Antibody substitutions against an anti-sigma factor antagonist

The surface covered by the starting antibody Fv combined a hydrophobic patch of leucines and proline, an exposed phenylalanine, and a polar stretch rich in arginine. It belonged to an anti-sigma factor antagonist from Pseudonocardiaceae. No binder here was made or tested; structures and outcomes alike were computed.

Target sequence: MSELDAAAVVTVGSDVVRGVPVLRVAGEIDTNVADEVRRALLPWLDGLRGPGVLDLTGVRFMASTGLSLLIEAARRRPAKLVLATAQRGVLRPLQLTGMSALLPTHPTVDLAVDAQLGAALAGMPSTA

Starting design: VH: EVQLVQSGAEVKKPGESLKISCKGSGYTFTDYEVGWVRQMPGKGLEWMGDIYPIFSYIYYSEKFKVQVTISADKSISTAYLQWSSLKASDTAMYYCARIDPRYGDGIAYWGQGTLVTVSS VL: DIVMTQTPLSLSVTPGQPASISCRSSQSVKGPNGYTDLHWYLQKPGQSPQLLIYEVSKRFEGVPDRFSGSGSGTDFTLKISRVEAEDVGVYYCMQSWQPPLTFGQGTKVEIK

Here is the predicted structure of the unmutated complex.
Amino acid sequence: MSELDAAAVVTVGSDVVRGVPVLRVAGEIDTNVADEVRRALLPWLDGLRGPGVLDLTGVRFMASTGLSLLIEAARRRPAKLVLATAQRGVLRPLQLTGMSALLPTHPTVDLAVDAQLGAALAGMPSTA
Amino acid sequence: EVQLVQSGAEVKKPGESLKISCKGSGYTFTDYEVGWVRQMPGKGLEWMGDIYPIFSYIYYSEKFKVQVTISADKSISTAYLQWSSLKASDTAMYYCARIDPRYGDGIAYWGQGTLVTVSS
Amino acid sequence: DIVMTQTPLSLSVTPGQPASISCRSSQSVKGPNGYTDLHWYLQKPGQSPQLLIYEVSKRFEGVPDRFSGSGSGTDFTLKISRVEAEDVGVYYCMQSWQPPLTFGQGTKVEIK
């Protein structure tokens, strides 16, 4: 058994849900693993043609380094990143910093995807 | 290991000021809310308020809102509870507590308590 | 404020016998993430409170399996399958869903 299998770790994986790119993160985003998340998130974000969903529904705790990463991502590609989460450990830092206005957030991946598909139908071609 | 270490017991007279402390170690102090809990002699536990140190966000329960000040010094990983003018009714045990989202915003880690006695 | 009501307030138990403590919240303490923010603490004589059970039924690290929690809606129960001498103290339920965090009145458990 590898050391990673024996310890609590963050997992990051890409997916596509009904044509919308999704990056799934599960575990805890603490200071020790924030760089691992960053190394997956920023290239994925840079490759987006339309908005993508960052799935944080599996994240119960996010340290300030995780918050800084989300702020960096939001500023790097404005209007390209949408969050999925109902976890207070993620939502509360966003609310207290005012980032809720800059990072649209939905309780589930399906609702986040629905919002992107609705926006695409209203004015822009759907692209992946 | 996560530890919350509080300042020692205090014996005070009514009208005096007091500031008690809670030092966190073994974790990134600024990433967790820290709260204060009062336990009057022979009574239950009461939440007084809490601070989120990285954001300097402070919540006070209405009962305690004008009676105490909660603060933190991030550079030394320490939260504070202070009174400008103590009353005999402030005689109680005071605990600091770390709110943890991993445990549903429950409290896994408590300070050892600071006994404050206010008498003439 | 969400009021937490415990029953009984005092309990005398013969060693090795079961004990059960009820806690009722004045409203739901379930969050949109699907977790119910109801926790149980034990305060042994002269000590700080310690976490026993979080989110209704999850035992905290190092807590013996004779402690179990259950419940739904607004009604919750802590059970001790076989009370031991070290279980003496005051048990509190607590909700963390809505500020202020609120505790039940406490249930004092004694050995008879």

Residues are numbered sequentially along each chain, without an antibody numbering scheme.

1. Heavy-chain D31G with G104S greatly weakened predicted affinity relative to the start. The aspartate had touched target A63 and hydrogen-bonded to the side chain and backbone of target S64, while the glycine had only grazed target R60 and R88. The mutant could not be placed reliably. Losing the hydrogen bonds was a plausible cause, though neither substitution was isolated.

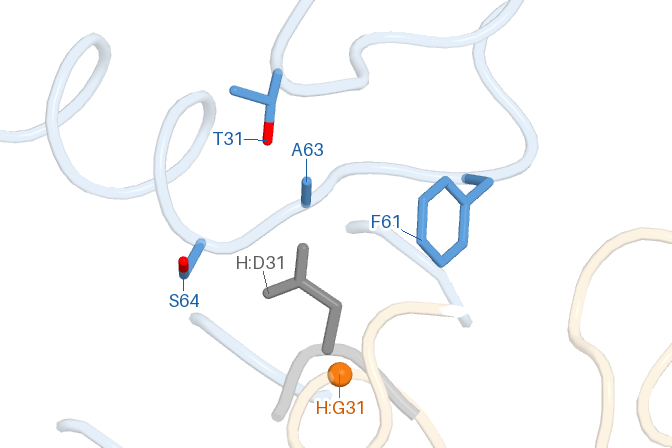
Heavy-chain D31G near target F61, A63 and S64, with the old side chain gray, the new one orange and target residues blue. Only one of the repeated predictions is pictured each time, with dashes for its possible hydrogen bonds; the text follows the consensus of the predictions, so the two can differ.

2. With light-chain Y35S, binding was predicted to be far poorer than at the start. The tyrosine had rested against target R60, and without it no dependable binding geometry emerged. An aromatic ring offers arginine a broad face, which serine was probably too small to replace.

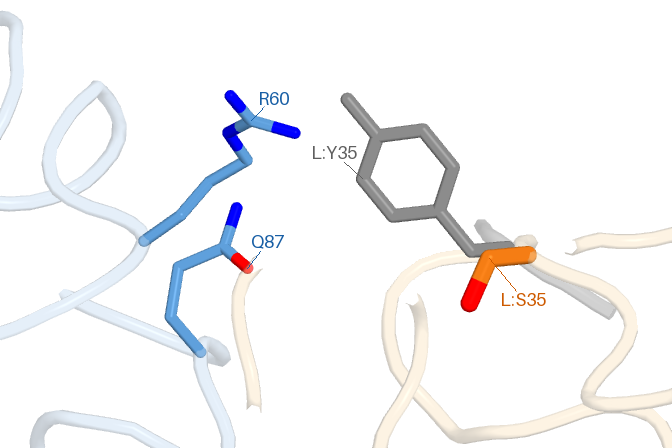
Light-chain Y35S with target R60 and Q87.

3. Due to light-chain N33L, the modelled interaction was severely undermined. The asparagine had contacted target A86 and hydrogen-bonded to target Q87, whereas the mutant's placement was uncertain. Leucine is similar in size but has no amide, suggesting that the hydrogen bond mattered.

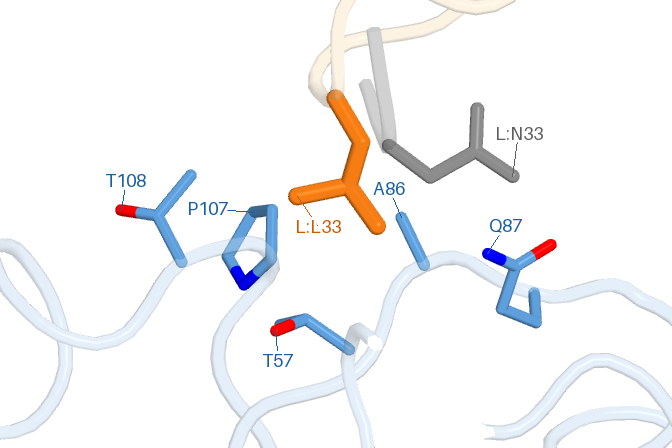
Light-chain N33L with target T57, A86 and Q87.

4. Heavy-chain Y52I with F55N rendered the binder far less potent in prediction, leaving the start as the best design so far. The tyrosine had touched target L96, and the phenylalanine had covered target L67, P93, L96 and T97. No reliable complex was obtained, perhaps because this largely nonpolar patch had lost two rings and been offered a polar amide.

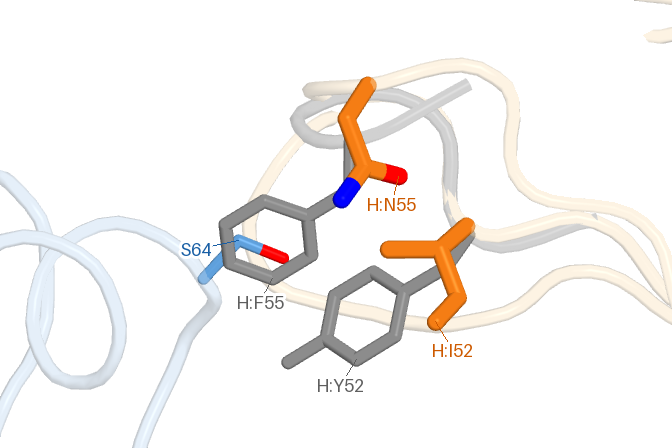
Heavy-chain Y52I and F55N with target S64.

5. After heavy-chain Y103I and G104S, the binder showed a predicted gain in affinity, and both were carried forward. The tyrosine had lacked a steady partner, whereas isoleucine met target L4. Serine turned glycine's glancing contact with target R60 into a hydrogen bond. Heavy-chain V2 and R98 also reached target D5, the latter through a salt bridge, and heavy-chain D100 touched target L4. Engaging the target's N-terminal helix probably helped, though the credit belonged to the pair. The result also made D31G the likelier culprit in the first mutant.

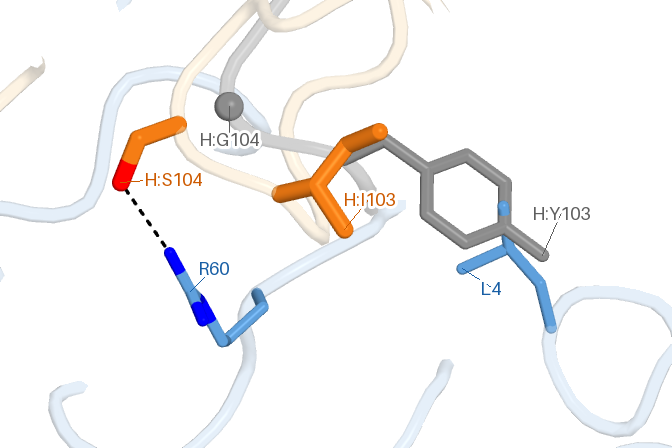
Heavy-chain Y103I and G104S with target L4 and R60.

6. Heavy-chain Y57F with light-chain Y35G sharply weakened predicted affinity relative to the best design so far. Phenylalanine preserved the contacts with target R92 and L96, but glycine gave up target R60. Hydrogen bonds from heavy-chain S104 to target R60 and from light-chain N33 to target Q87 vanished, and light-chain E61 approached the like-charged target E3. Given the second mutant, the missing light-chain ring was the main suspect.

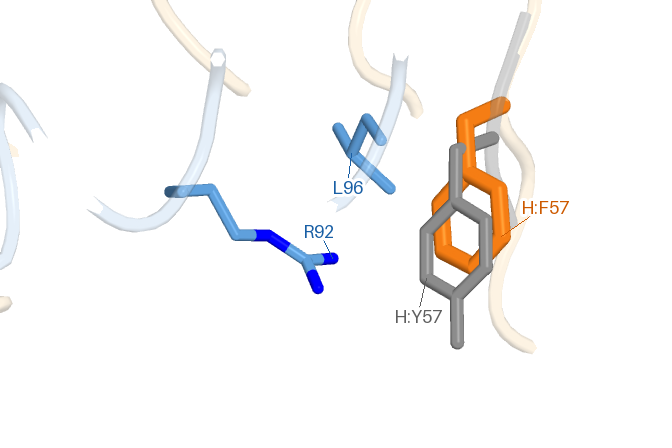
Heavy-chain Y57F with target R92 and L96.

7. When heavy-chain D31S and A108D were made, binding was expected to be much poorer. Heavy-chain D31 had hydrogen-bonded to target S64, and the alanine had brushed target L4. The mutant had no trustworthy placement. Serine may have been an inadequate partner for target S64, or the new carboxylate may have sat badly beside a leucine.

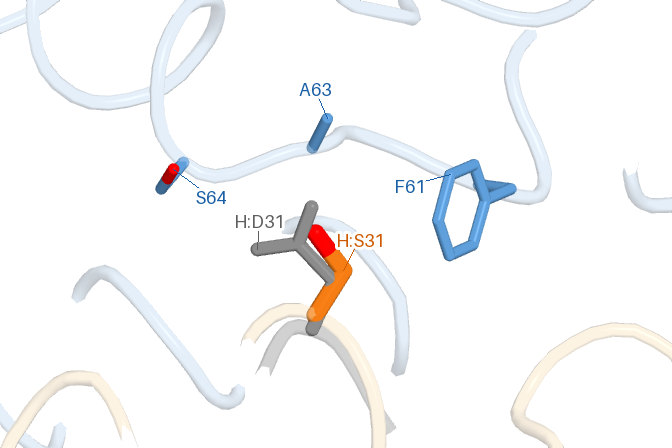
Heavy-chain D31S with target F61, A63 and S64.

8. Heavy-chain Y52F with R98K left the binder about equally potent in prediction, and neither was kept. Phenylalanine retained target L96 and added target R92, while lysine lost the salt bridge to target D5. Heavy-chain D100, heavy-chain R102 and light-chain E61 also lost links to target L4, D5 and S2, respectively. These links were apparently dispensable or offset by the added contact.

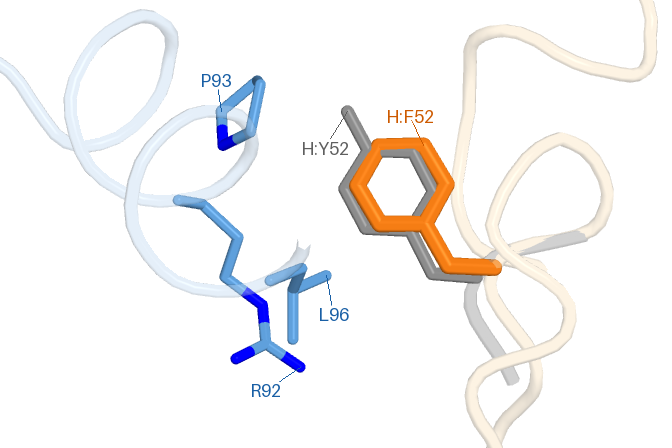
Heavy-chain Y52F with target R92, P93 and L96.

9. After heavy-chain P101E and light-chain N33F, the binder showed a large loss in computed affinity. Proline had lain against target F61 and G89, and asparagine had hydrogen-bonded to target Q87. The new complex was too uncertain to read. A charge replacing the rigid proline, or a ring replacing the amide, could each have been responsible.

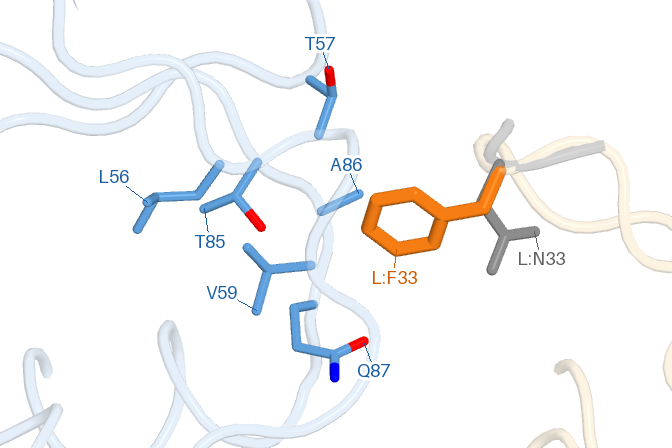
Light-chain N33F with target T85, A86 and Q87.

10. Heavy-chain R102V with A108I weakened predicted affinity. The arginine had formed salt bridges with target D5 and E28, lain against target L4 and F61, and hydrogen-bonded to the backbone of that leucine. Valine kept only a contact with target E28 and the bond from its own backbone to target R60. Isoleucine lost alanine's faint contact with target L4, and heavy-chain V2, R98 and D100 released the N-terminal helix. A new contact between light-chain W97 and target R88 evidently did not compensate.

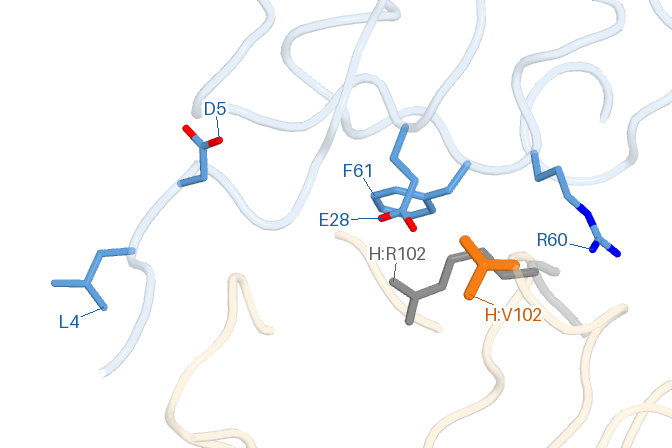
Heavy-chain R102V with target L4, D5, E28, R60 and F61.

11. With heavy-chain R102L alone, binding was predicted to be far poorer. Leucine touched target E28, R60 and F61 and kept the backbone bond to R60, but both salt bridges disappeared, along with the same helix contacts as before. The position therefore seemed to need arginine's charge and reach. The contacts did not explain why this mutant fared worse than the preceding pair.

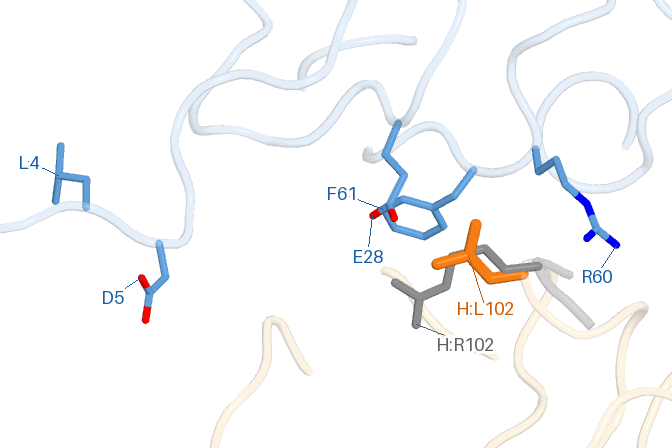
Heavy-chain R102L with target L4, D5, E28, R60 and F61.

12. Due to heavy-chain F55I and R102E, the modelled interaction was badly undermined. No convincing arrangement of the complex remained. Glutamate would be expected to repel target D5 and E28, the arginine's former partners, and isoleucine may have covered the patch around target L67 and L96 less fully than phenylalanine.

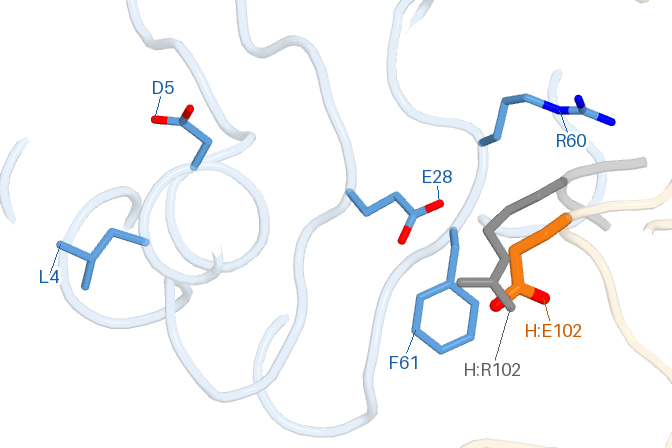
Heavy-chain R102E with target L4, D5, E28, R60 and F61.

13. Heavy-chain Y32E with light-chain N33W rendered the binder much less potent in prediction. Glutamate still touched target F61, though a carboxylate is a poor match for a nonpolar ring. Tryptophan kept target A86 but lost the hydrogen bond to target Q87. Heavy-chain V2, R98 and D100 again let go of the N-terminal helix. Either substitution could have done the damage.

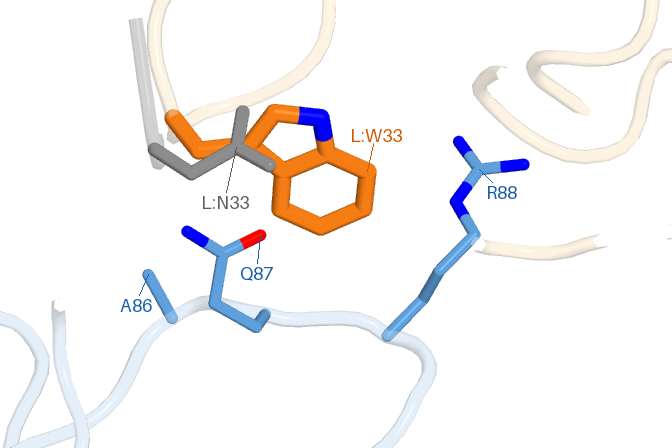
Light-chain N33W with target A86, Q87 and R88.

14. After light-chain L101Y, the binder showed a predicted gain in affinity, and this mutant became the best design so far. Leucine had made no lasting target contact, and tyrosine only skimmed target R88. So faint a contact hardly explained the gain, although the larger ring may have supported neighboring loops.

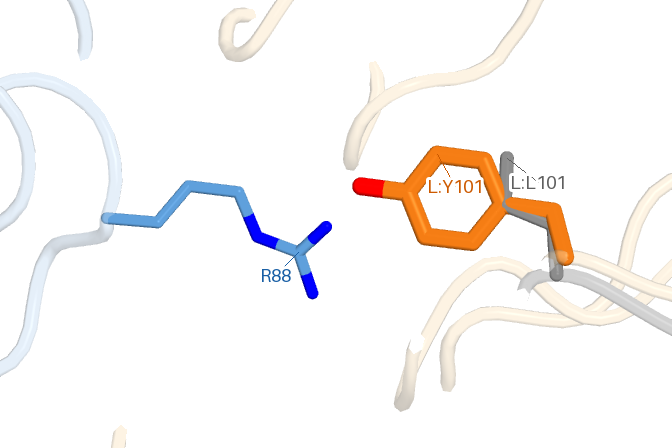
Light-chain L101Y with target R88.

15. Heavy-chain Y52F alone left predicted affinity essentially as it was and was not retained. Both rings lay against target R92 and L96, and heavy-chain R102 added a contact with target R60. As in the eighth mutant, the hydroxyl appeared unnecessary.

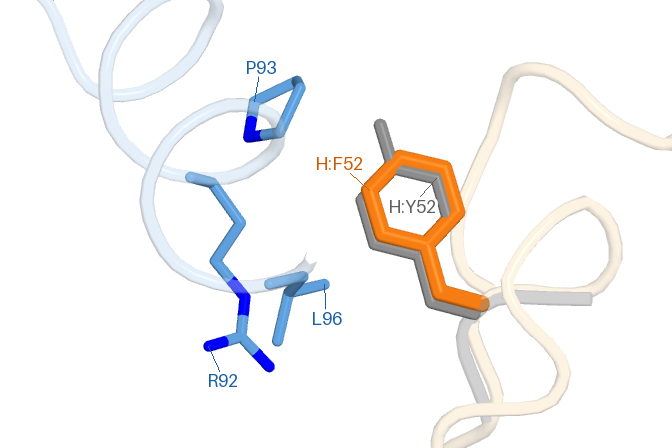
Heavy-chain Y52F with target R92, P93 and L96.

16. When heavy-chain Y32F and light-chain W97H were made, binding was predicted to be better, and both were carried forward. Phenylalanine kept tyrosine's contact with target F61, while histidine dropped tryptophan's slight touch on target R88. Heavy-chain R102 settled against target R60, and heavy-chain P101 left target F61. A less polar ring may have suited that phenylalanine, but the contacts did not reveal which substitution helped.

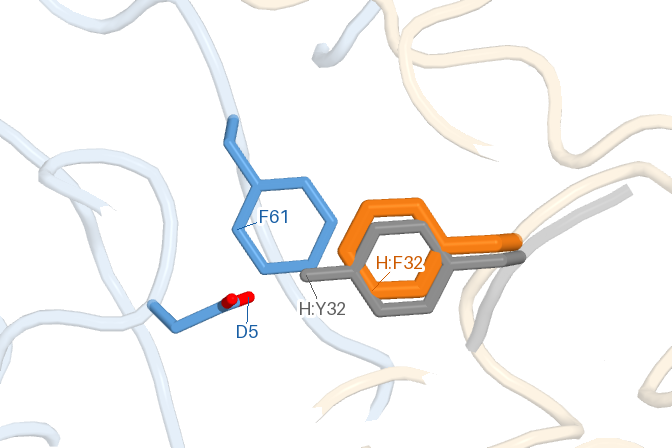
Heavy-chain Y32F with target D5 and F61.

17. Due to heavy-chain Y109R and light-chain N33L, the modelled interaction was undermined, and the pair was not kept. Arginine exchanged tyrosine's hydrogen bonds to target S2 and D5 for a salt bridge to the latter. Leucine touched target A86 and Q87 without asparagine's hydrogen bond, and heavy-chain Y57 gained target R92. The new contacts apparently did not repay the lost hydrogen bonds.

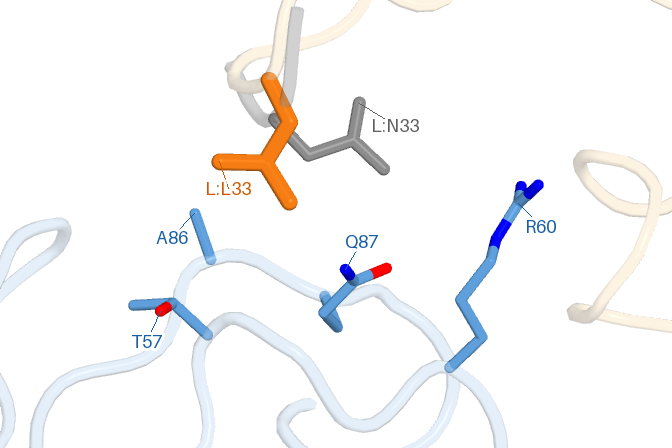
Light-chain N33L with target R60, A86 and Q87.

The best design overall was the sixteenth mutant, carrying heavy-chain Y32F, Y103I and G104S with light-chain W97H and L101Y. Its interface was modelled with confidence, and its predicted binding was far better than that of the start.

Final design: VH: EVQLVQSGAEVKKPGESLKISCKGSGYTFTDFEVGWVRQMPGKGLEWMGDIYPIFSYIYYSEKFKVQVTISADKSISTAYLQWSSLKASDTAMYYCARIDPRISDGIAYWGQGTLVTVSS VL: DIVMTQTPLSLSVTPGQPASISCRSSQSVKGPNGYTDLHWYLQKPGQSPQLLIYEVSKRFEGVPDRFSGSGSGTDFTLKISRVEAEDVGVYYCMQSHQPPYTFGQGTKVEIK

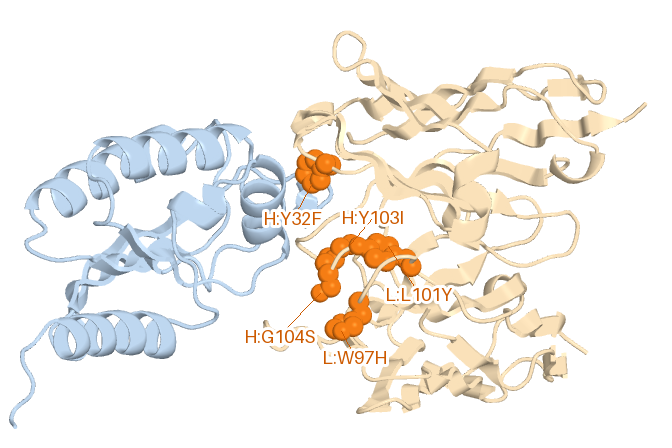
The whole final complex, with the target pale blue, the binder pale orange and side chains that differ from the start as orange spheres.

The predictions favored arginine at heavy-chain 102, spanning target L4, E28, R60 and F61, tyrosine at light-chain 35 against target R60, and asparagine at light-chain 33 bonded to target Q87. Single substitutions supported each of these, as well as tyrosine at light-chain 101.

Paired substitutions suggested, less directly, aspartate at heavy-chain 31 for target S64, an aromatic ring at heavy-chain 32 for target F61, and rings at heavy-chain 52 and 55 over the patch around target L96. They also favored isoleucine and serine together at heavy-chain 103 and 104, facing target L4 and R60. Acidic partners for target R60, R88 and R92 were present in both the starting and final designs but were never varied. The changes to avoid were shrinking the light-chain ring beside target R60, trading hydrogen-bonding groups for nonpolar bulk, and removing or reversing the positive charge facing target E28.